Designing a minibinder against OsmC

The target is the bacterial osmotically inducible protein OsmC.

Target sequence: MKLFEGNSLKGKVGVYPLTAENLLRIGLALCTYLKLQKGMGEPLLAAKDLNFVTLSISLGFMAGGGNVLREGADVKLKWEPHGEEGRLLIEGMEEYEIKMVESIMFSRYNMPRAEGEEVGKIWIQDSSL

Starting binder sequence: MALDLDEGLRRFAERVAASGPDDEEEVRRVVSEAERAAREIEKHGVSPEERDEMLRILFHAFVPRR

Every structure here is modelled, and every verdict on binding is a prediction drawn from those models rather than a measurement.

We begin with Glu50→Lys in the binder's third helix, along with Arg65→Tyr and Arg66→Ser in its tail. Together they are predicted to impair binding. Neither this variant nor the starting design can be placed reliably on the target, so contacts cannot tell us why. The starting design remains the reference, our best design so far.

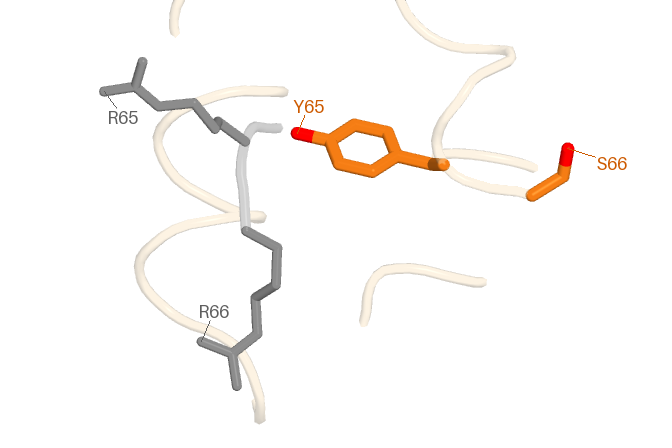
Arg65→Tyr and Arg66→Ser, with the old binder laid onto the new pose, old side chains gray and new ones orange; target residues, otherwise blue, are too distant to appear. Throughout, dashed lines are the polar contacts of just the one model drawn; some don't hold up in repeat predictions, and the text doesn't count them.

The next variant combines Ser47→Pro, in the loop before the third helix, with Glu50→Ile. Predicted affinity rises sharply, and the binder now takes up a definite position. Ile50 rests against the target's Ala20 and Glu21, while Pro47 makes no lasting contact. Isoleucine may supply a nonpolar surface where glutamate would have faced another negative charge, and proline may stiffen the loop, but we cannot separate their effects. Both go into the new reference.

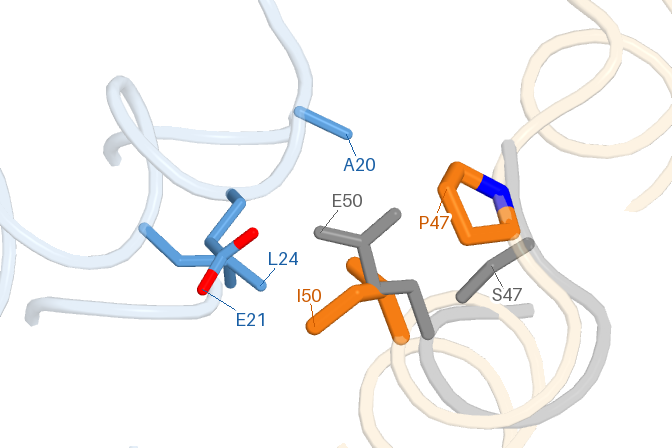
Glu50→Ile and Ser47→Pro, with target residues Ala20, Glu21 and Leu24.

Where the third helix gives way to the tail, we try His60→Ala, Phe62→Met and Val63→Ser. Predicted affinity falls. Ala60 still touches the target's Gly116 and Val119, but lacks histidine's hydrogen bonds to the target's Lys121 and Gly116 backbone. Phe62 lay against target Ile122 and Ile124, whereas methionine only grazes Lys121. Ser63 hydrogen-bonds to that lysine but gives up valine's packing and its backbone bond to target Ile122. The binder shifts, and any of these losses could matter.

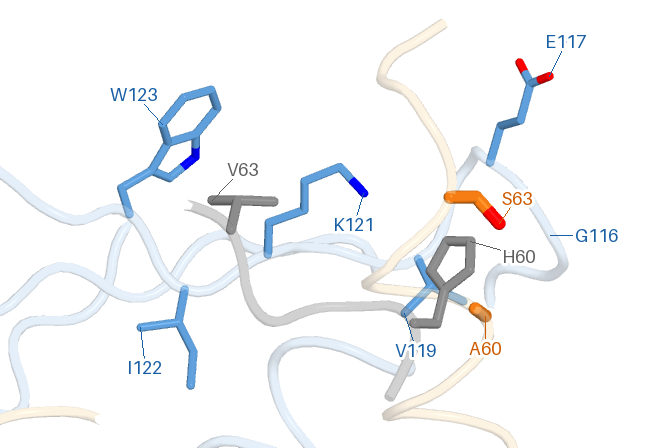
His60→Ala and Val63→Ser, with target residues including Gly116, Val119, Lys121 and Ile122.

In the second helix, Ile41→Gln is predicted to impair binding severely. Isoleucine sat against the target's Leu55, and with glutamine the binder no longer finds a convincing position. A polar amide is probably a poor partner for this hydrophobic spot.

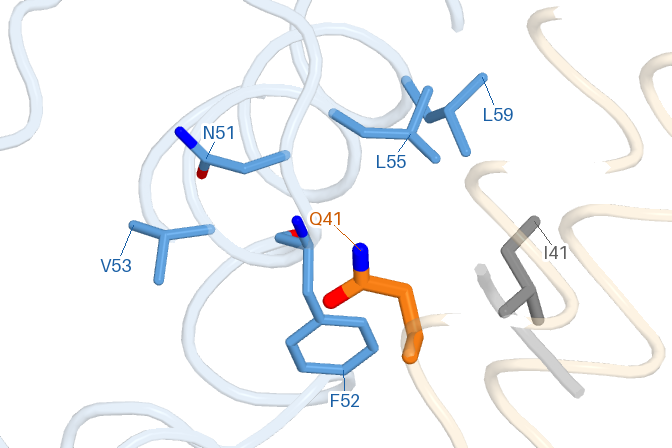
Ile41→Gln laid onto the earlier pose, near target residues Phe52, Leu55 and Leu59.

Now take Ile41→Asp together with Ile50→Phe. Predicted affinity falls steeply. The isoleucines touched the target at Leu55 and at Ala20 and Glu21, respectively, and without them the placement becomes uncertain. A charge beside leucine would fit the trouble we saw with glutamine, though the larger ring at binder position 50 may also contribute.

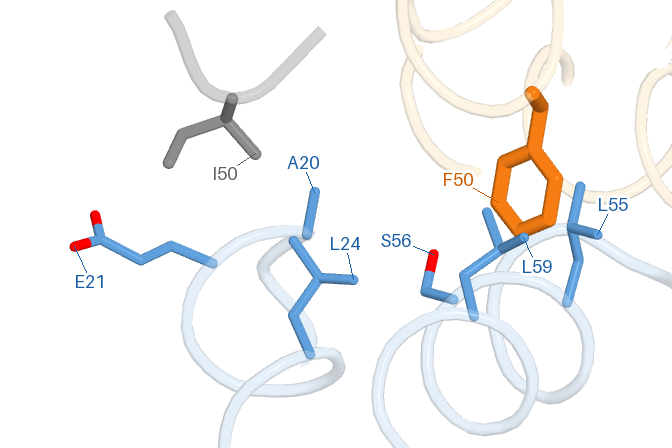
Ile50→Phe laid onto the earlier pose, near target residues Ala20, Glu21 and Leu24.

Back in the tail, Val63→Gln is predicted to improve binding. Glutamine keeps valine's packing against the target's Lys121 and Trp123 and its backbone hydrogen bond with Ile122, and adds a backbone bond with Ile124. Elsewhere, binder Phe62 reaches target Leu50, while binder Ile57 loses touch with target Met62. The tail appears to pair more fully with the target's strand, a reminder that a side chain can act by changing how the backbone lies. This variant becomes the reference.

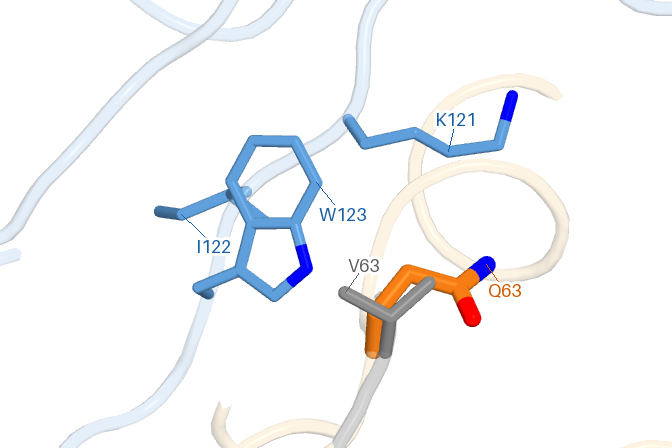
Val63→Gln beside target residues Lys121, Ile122 and Trp123.

With Ala61→Gly, at the end of the third helix, predicted affinity drops a long way. Alanine touched the target's Met62 and formed a backbone hydrogen bond with its Ile122, but glycine only brushes that region. The binder shifts, its second helix losing contacts with target Phe52, Leu55 and Ile124 as its own Phe12 moves onto target Leu55, Ser58 and Leu59. In this sequence, at least, the methyl group seems to help hold the arrangement.

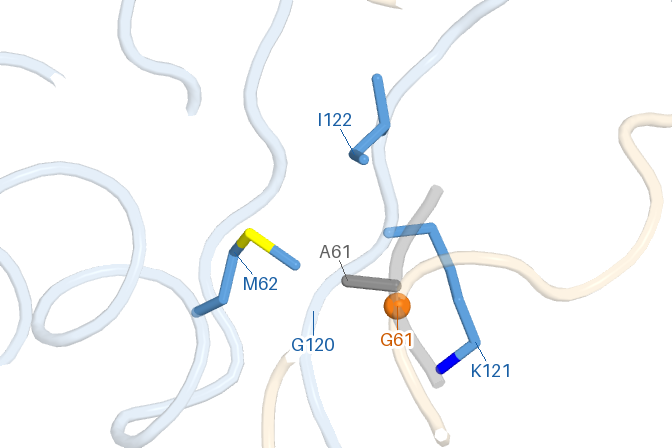
Ala61→Gly with target residues Met62, Gly120, Lys121 and Ile122.

Next come Arg36→Lys and Glu40→Trp in the second helix, a pair predicted to impair binding greatly. Binder position 36 has no stable contact either way. Glu40 lay against the target's Phe52 and hydrogen-bonded to its backbone, whereas tryptophan meets target Val13 and Gly14. The binder moves, pulling its Ala37 and Ile41 off target Leu55. The bulky ring may drive this, although it is not tested alone.

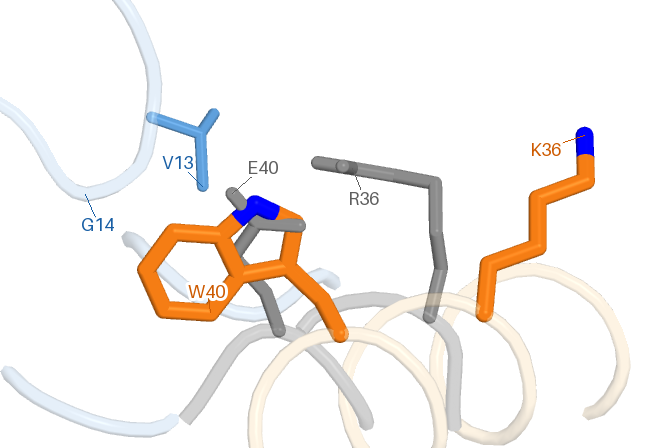
Glu40→Trp and Arg36→Lys, with the old binder laid onto the new pose, near target Val13 and Gly14.

We then combine Ile50→Trp and Met54→Ile in the third helix with Gln63→Met in the tail. The fall in predicted affinity is large, and no dependable arrangement emerges. In the reference, Met54 nestles among the target's Ala20, Leu24, Ser56 and Leu59, with binder Ile50 nearby and Gln63 along the target's strand. Branched isoleucine may fit that hollow less well than flexible methionine, or tryptophan may crowd its rim, but the blame cannot be assigned.

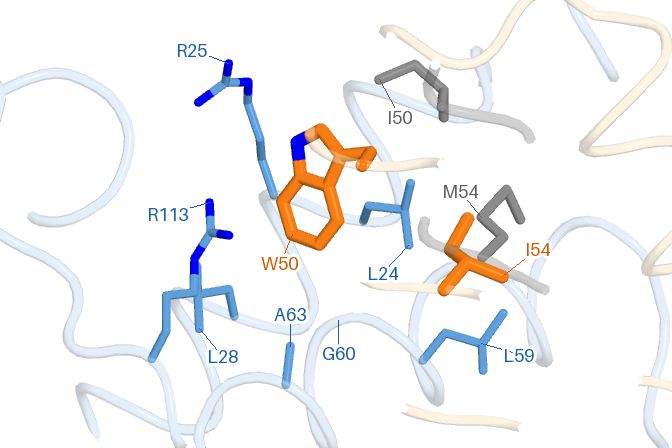
Ile50→Trp and Met54→Ile, with target residues including Leu24, Leu59 and Arg113.

Val46→Leu, in the loop between the second and third helices, lowers predicted affinity. Both side chains touch the target's Ala20 and Phe52, but binder Ile50 now loses its contact with Ala20. Perhaps the longer leucine nudges its neighbour away.

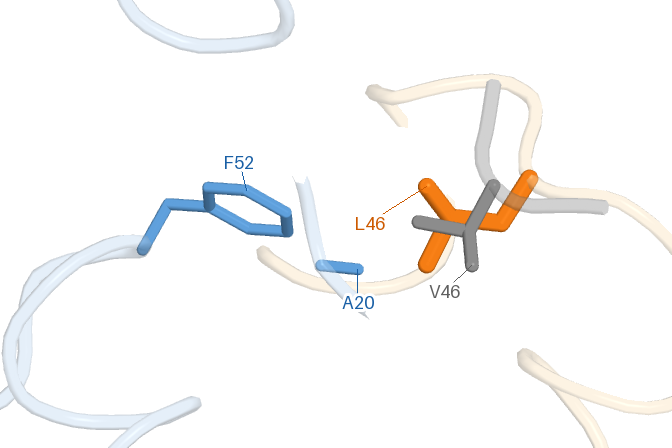
Val46→Leu with target residues Ala20 and Phe52.

Consider Glu26→Thr and Ser32→Ala in the second helix, together with Ala61→Gly. Predicted affinity rises. Glu26 only skimmed the target's Ile124, while Thr26 settles against its Gln125. Binder position 32 has no persistent contact before or after. Gly61 loses alanine's packing on target Met62, yet this time keeps the backbone bond to target Ile122. Binder Ile57 regains Met62, and binder Pro64 gains a backbone bond with Gln125.

So a glycine that was costly alone is accommodated in this company, possibly because the contacts around target Gln125 steady the tail. That does not show that glycine itself helps. All three replacements pass into the reference.

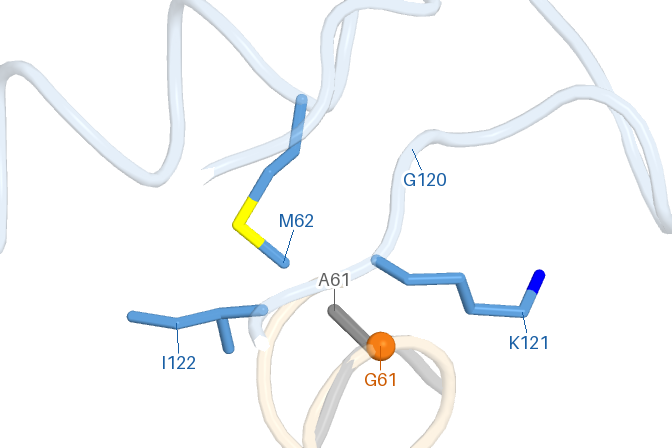
Ala61→Gly with target residues Met62, Gly120, Lys121 and Ile122.

Leu9→Ala in the first helix, Glu25→Ala in the second and Phe62→Met in the tail are predicted to weaken binding substantially. Binder positions 9 and 25 have no regular partner on the target. Methionine keeps phenylalanine's contacts with target Ile122 and Ile124 but loses Leu50 and Leu55. The ring may be needed to span this patch, and removing Leu9 could also loosen the binder's own fold.

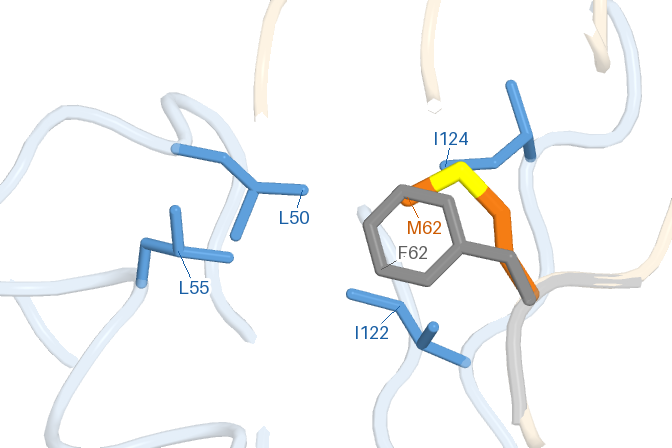
Phe62→Met among target residues Leu50, Leu55, Ile122 and Ile124.

Glu25→Ala on its own leaves predicted affinity essentially unchanged. Neither side chain engages the target, and binder His60 merely moves a hydrogen bond from the backbone of target Gly116 to that of Val119. This points to Leu9→Ala, Phe62→Met or both as the source of the previous loss. The reference keeps Glu25.

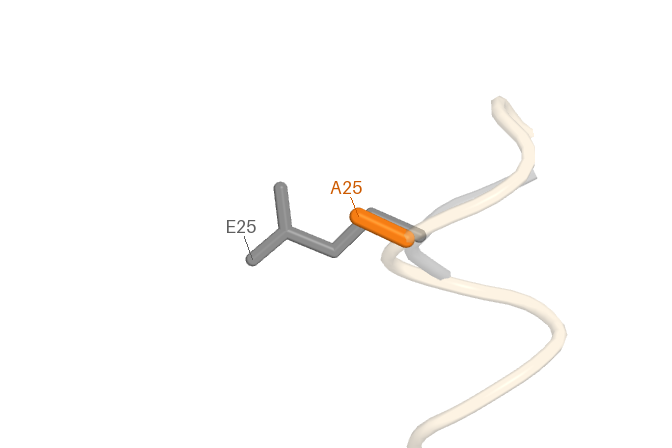
Glu25→Ala, with no target residue near enough to be drawn.

Along the second helix we now make Ala37→Asp, Glu40→Lys and His44→Asp. Predicted affinity plunges, and the binder's position becomes unclear. The original residues covered the target's Leu55, Phe52 and Val13. These are all hydrophobic, so the cost of burying aspartates is a plausible cause, though the charge reversal at binder position 40 may play a part.

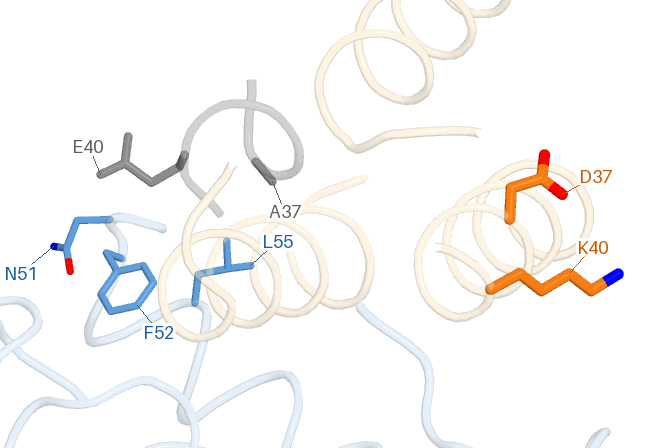
Glu40→Lys and Ala37→Asp laid onto the earlier pose, near target Asn51, Phe52 and Leu55.

On the same helix, Glu33→Trp is predicted to impair binding strongly. Glutamate formed a salt bridge with the target's Arg70 and leaned on its Ile124. Tryptophan keeps the Ile124 contact and adds target Leu50, but the salt bridge goes, as does the backbone bond between binder Pro64 and target Gln125.

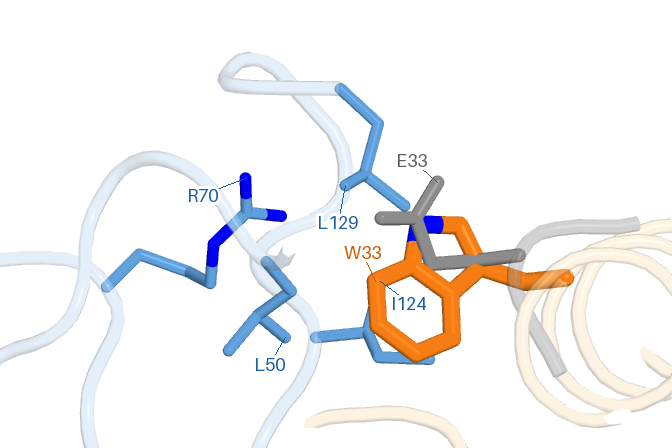
Glu33→Trp with target residues Leu50, Arg70, Ile124 and Leu129.

What about Glu33→Val? Predicted affinity holds about level, and the reference stays as it is. Valine touches target Ile124 and also lacks the salt bridge to Arg70, so that bridge looks dispensable. Tryptophan's problem is more likely its bulk, which may disturb the neighbouring tail.

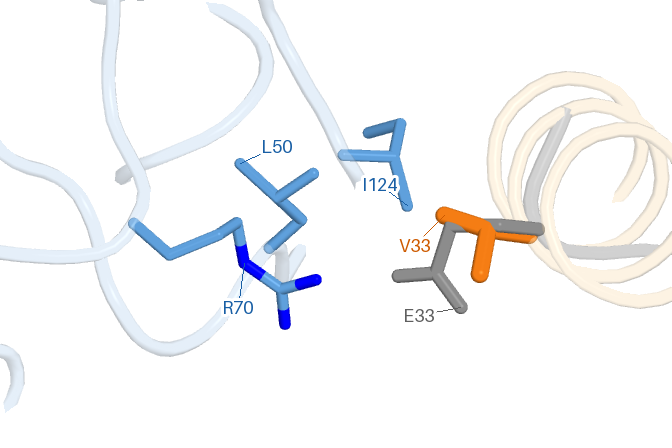
Glu33→Val with target residues Leu50, Arg70 and Ile124.

Pairing Glu25→Ala with Ala37→Leu, both in the second helix, sends predicted affinity far down. Ala37 sat against the target's Leu55, and the variant has no well-defined placement. Since Glu25→Ala was neutral alone, leucine is the likely cause. Even a hydrophobic side chain can apparently be too large for this spot.

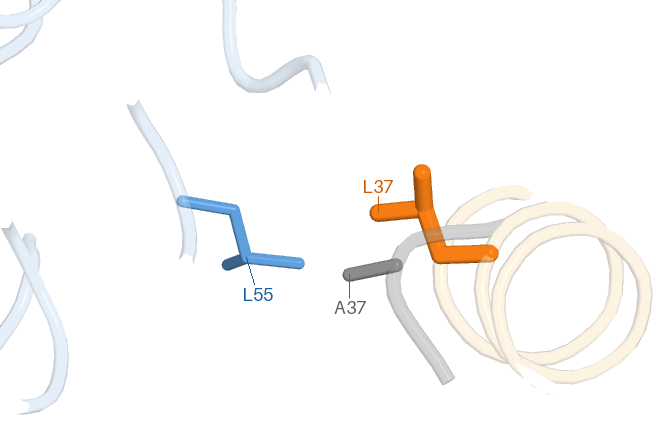
Ala37→Leu laid onto the earlier pose, beside target Leu55.

In the third helix, His60→Thr makes little difference to predicted binding. Threonine stays against the target's Val119 but drops the hydrogen bonds to its Gly116 and Lys121. Those bonds seem to add little, perhaps because water can satisfy the same groups. His60 stays in the reference.

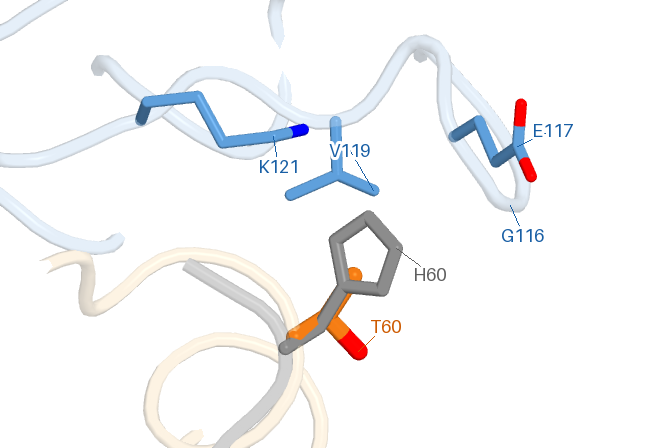
His60→Thr with target residues Gly116, Glu117, Val119 and Lys121.

Another variant joins Ile50→Arg and Glu53→Arg in the third helix with Phe62→Tyr in the tail. It is predicted to impair binding heavily, and the binder cannot be placed with any certainty. Binder Glu53 formed a salt bridge with target Arg113, which arginine would be expected to repel. Arg50 puts a charge where isoleucine met target Ala20 and Glu21, and Tyr62 brings a hydroxyl to phenylalanine's hydrophobic patch. Any of these could be responsible.

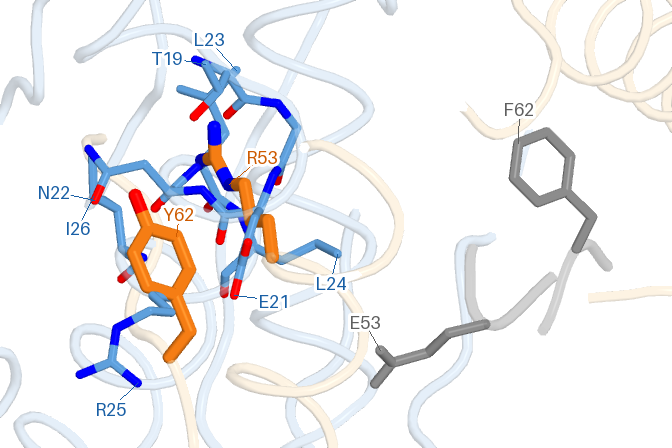
Phe62→Tyr and Glu53→Arg laid onto the earlier pose, with target residues Thr19 through Ile26.

The best design overall therefore carries Glu26→Thr, Ser32→Ala, Ser47→Pro, Glu50→Ile, Ala61→Gly and Val63→Gln. Its predicted affinity is far above that of the start, and its interface is modelled with confidence.

Final binder sequence: MALDLDEGLRRFAERVAASGPDDEETVRRVVAEAERAAREIEKHGVPPEIRDEMLRILFHGFQPRR

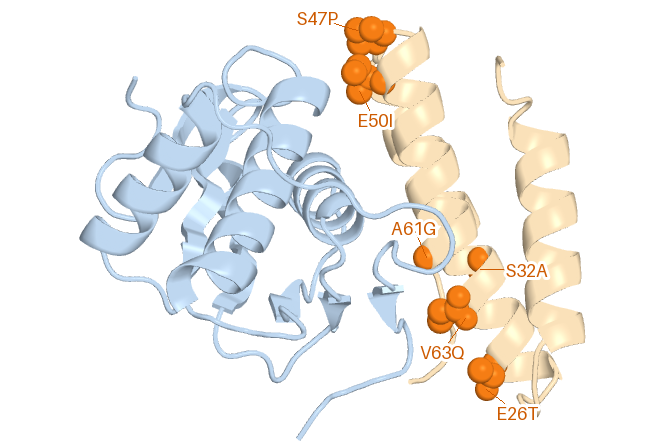
The whole final complex, with the target pale blue, the binder pale orange and side chains that differ from the start as orange spheres.

What, then, does OsmC want from a binder? The predictions favor a closely fitted, largely nonpolar face over the target's Ala20, Leu24, Phe52, Leu55 and Leu59. On the binder, that means a small alanine at 37, a hydrophobic isoleucine at 41 and valine rather than leucine at 46. Ile50, with Pro47 before it, and Met54 belong to the favored design too, though their evidence comes from combined replacements.

The predictions also favor a tail whose backbone pairs with the target from Ile122 to Gln125. Glutamine at binder position 63 extends that pairing, and binder Phe62 appears to tie it to the hydrophobic patch. Glycine at binder position 61 is accommodated alongside Thr26 and Ala32, but is costly alone.

Some polar contacts look negotiable, since the binder tolerates valine at 33 and threonine at 60, while its Glu53 salt bridge is never tested alone. What the predictions warn against is polar or charged replacements facing the target's Leu55, extra bulk at binder positions 33, 37 and 46, and changes that loosen the tail from the target's strand.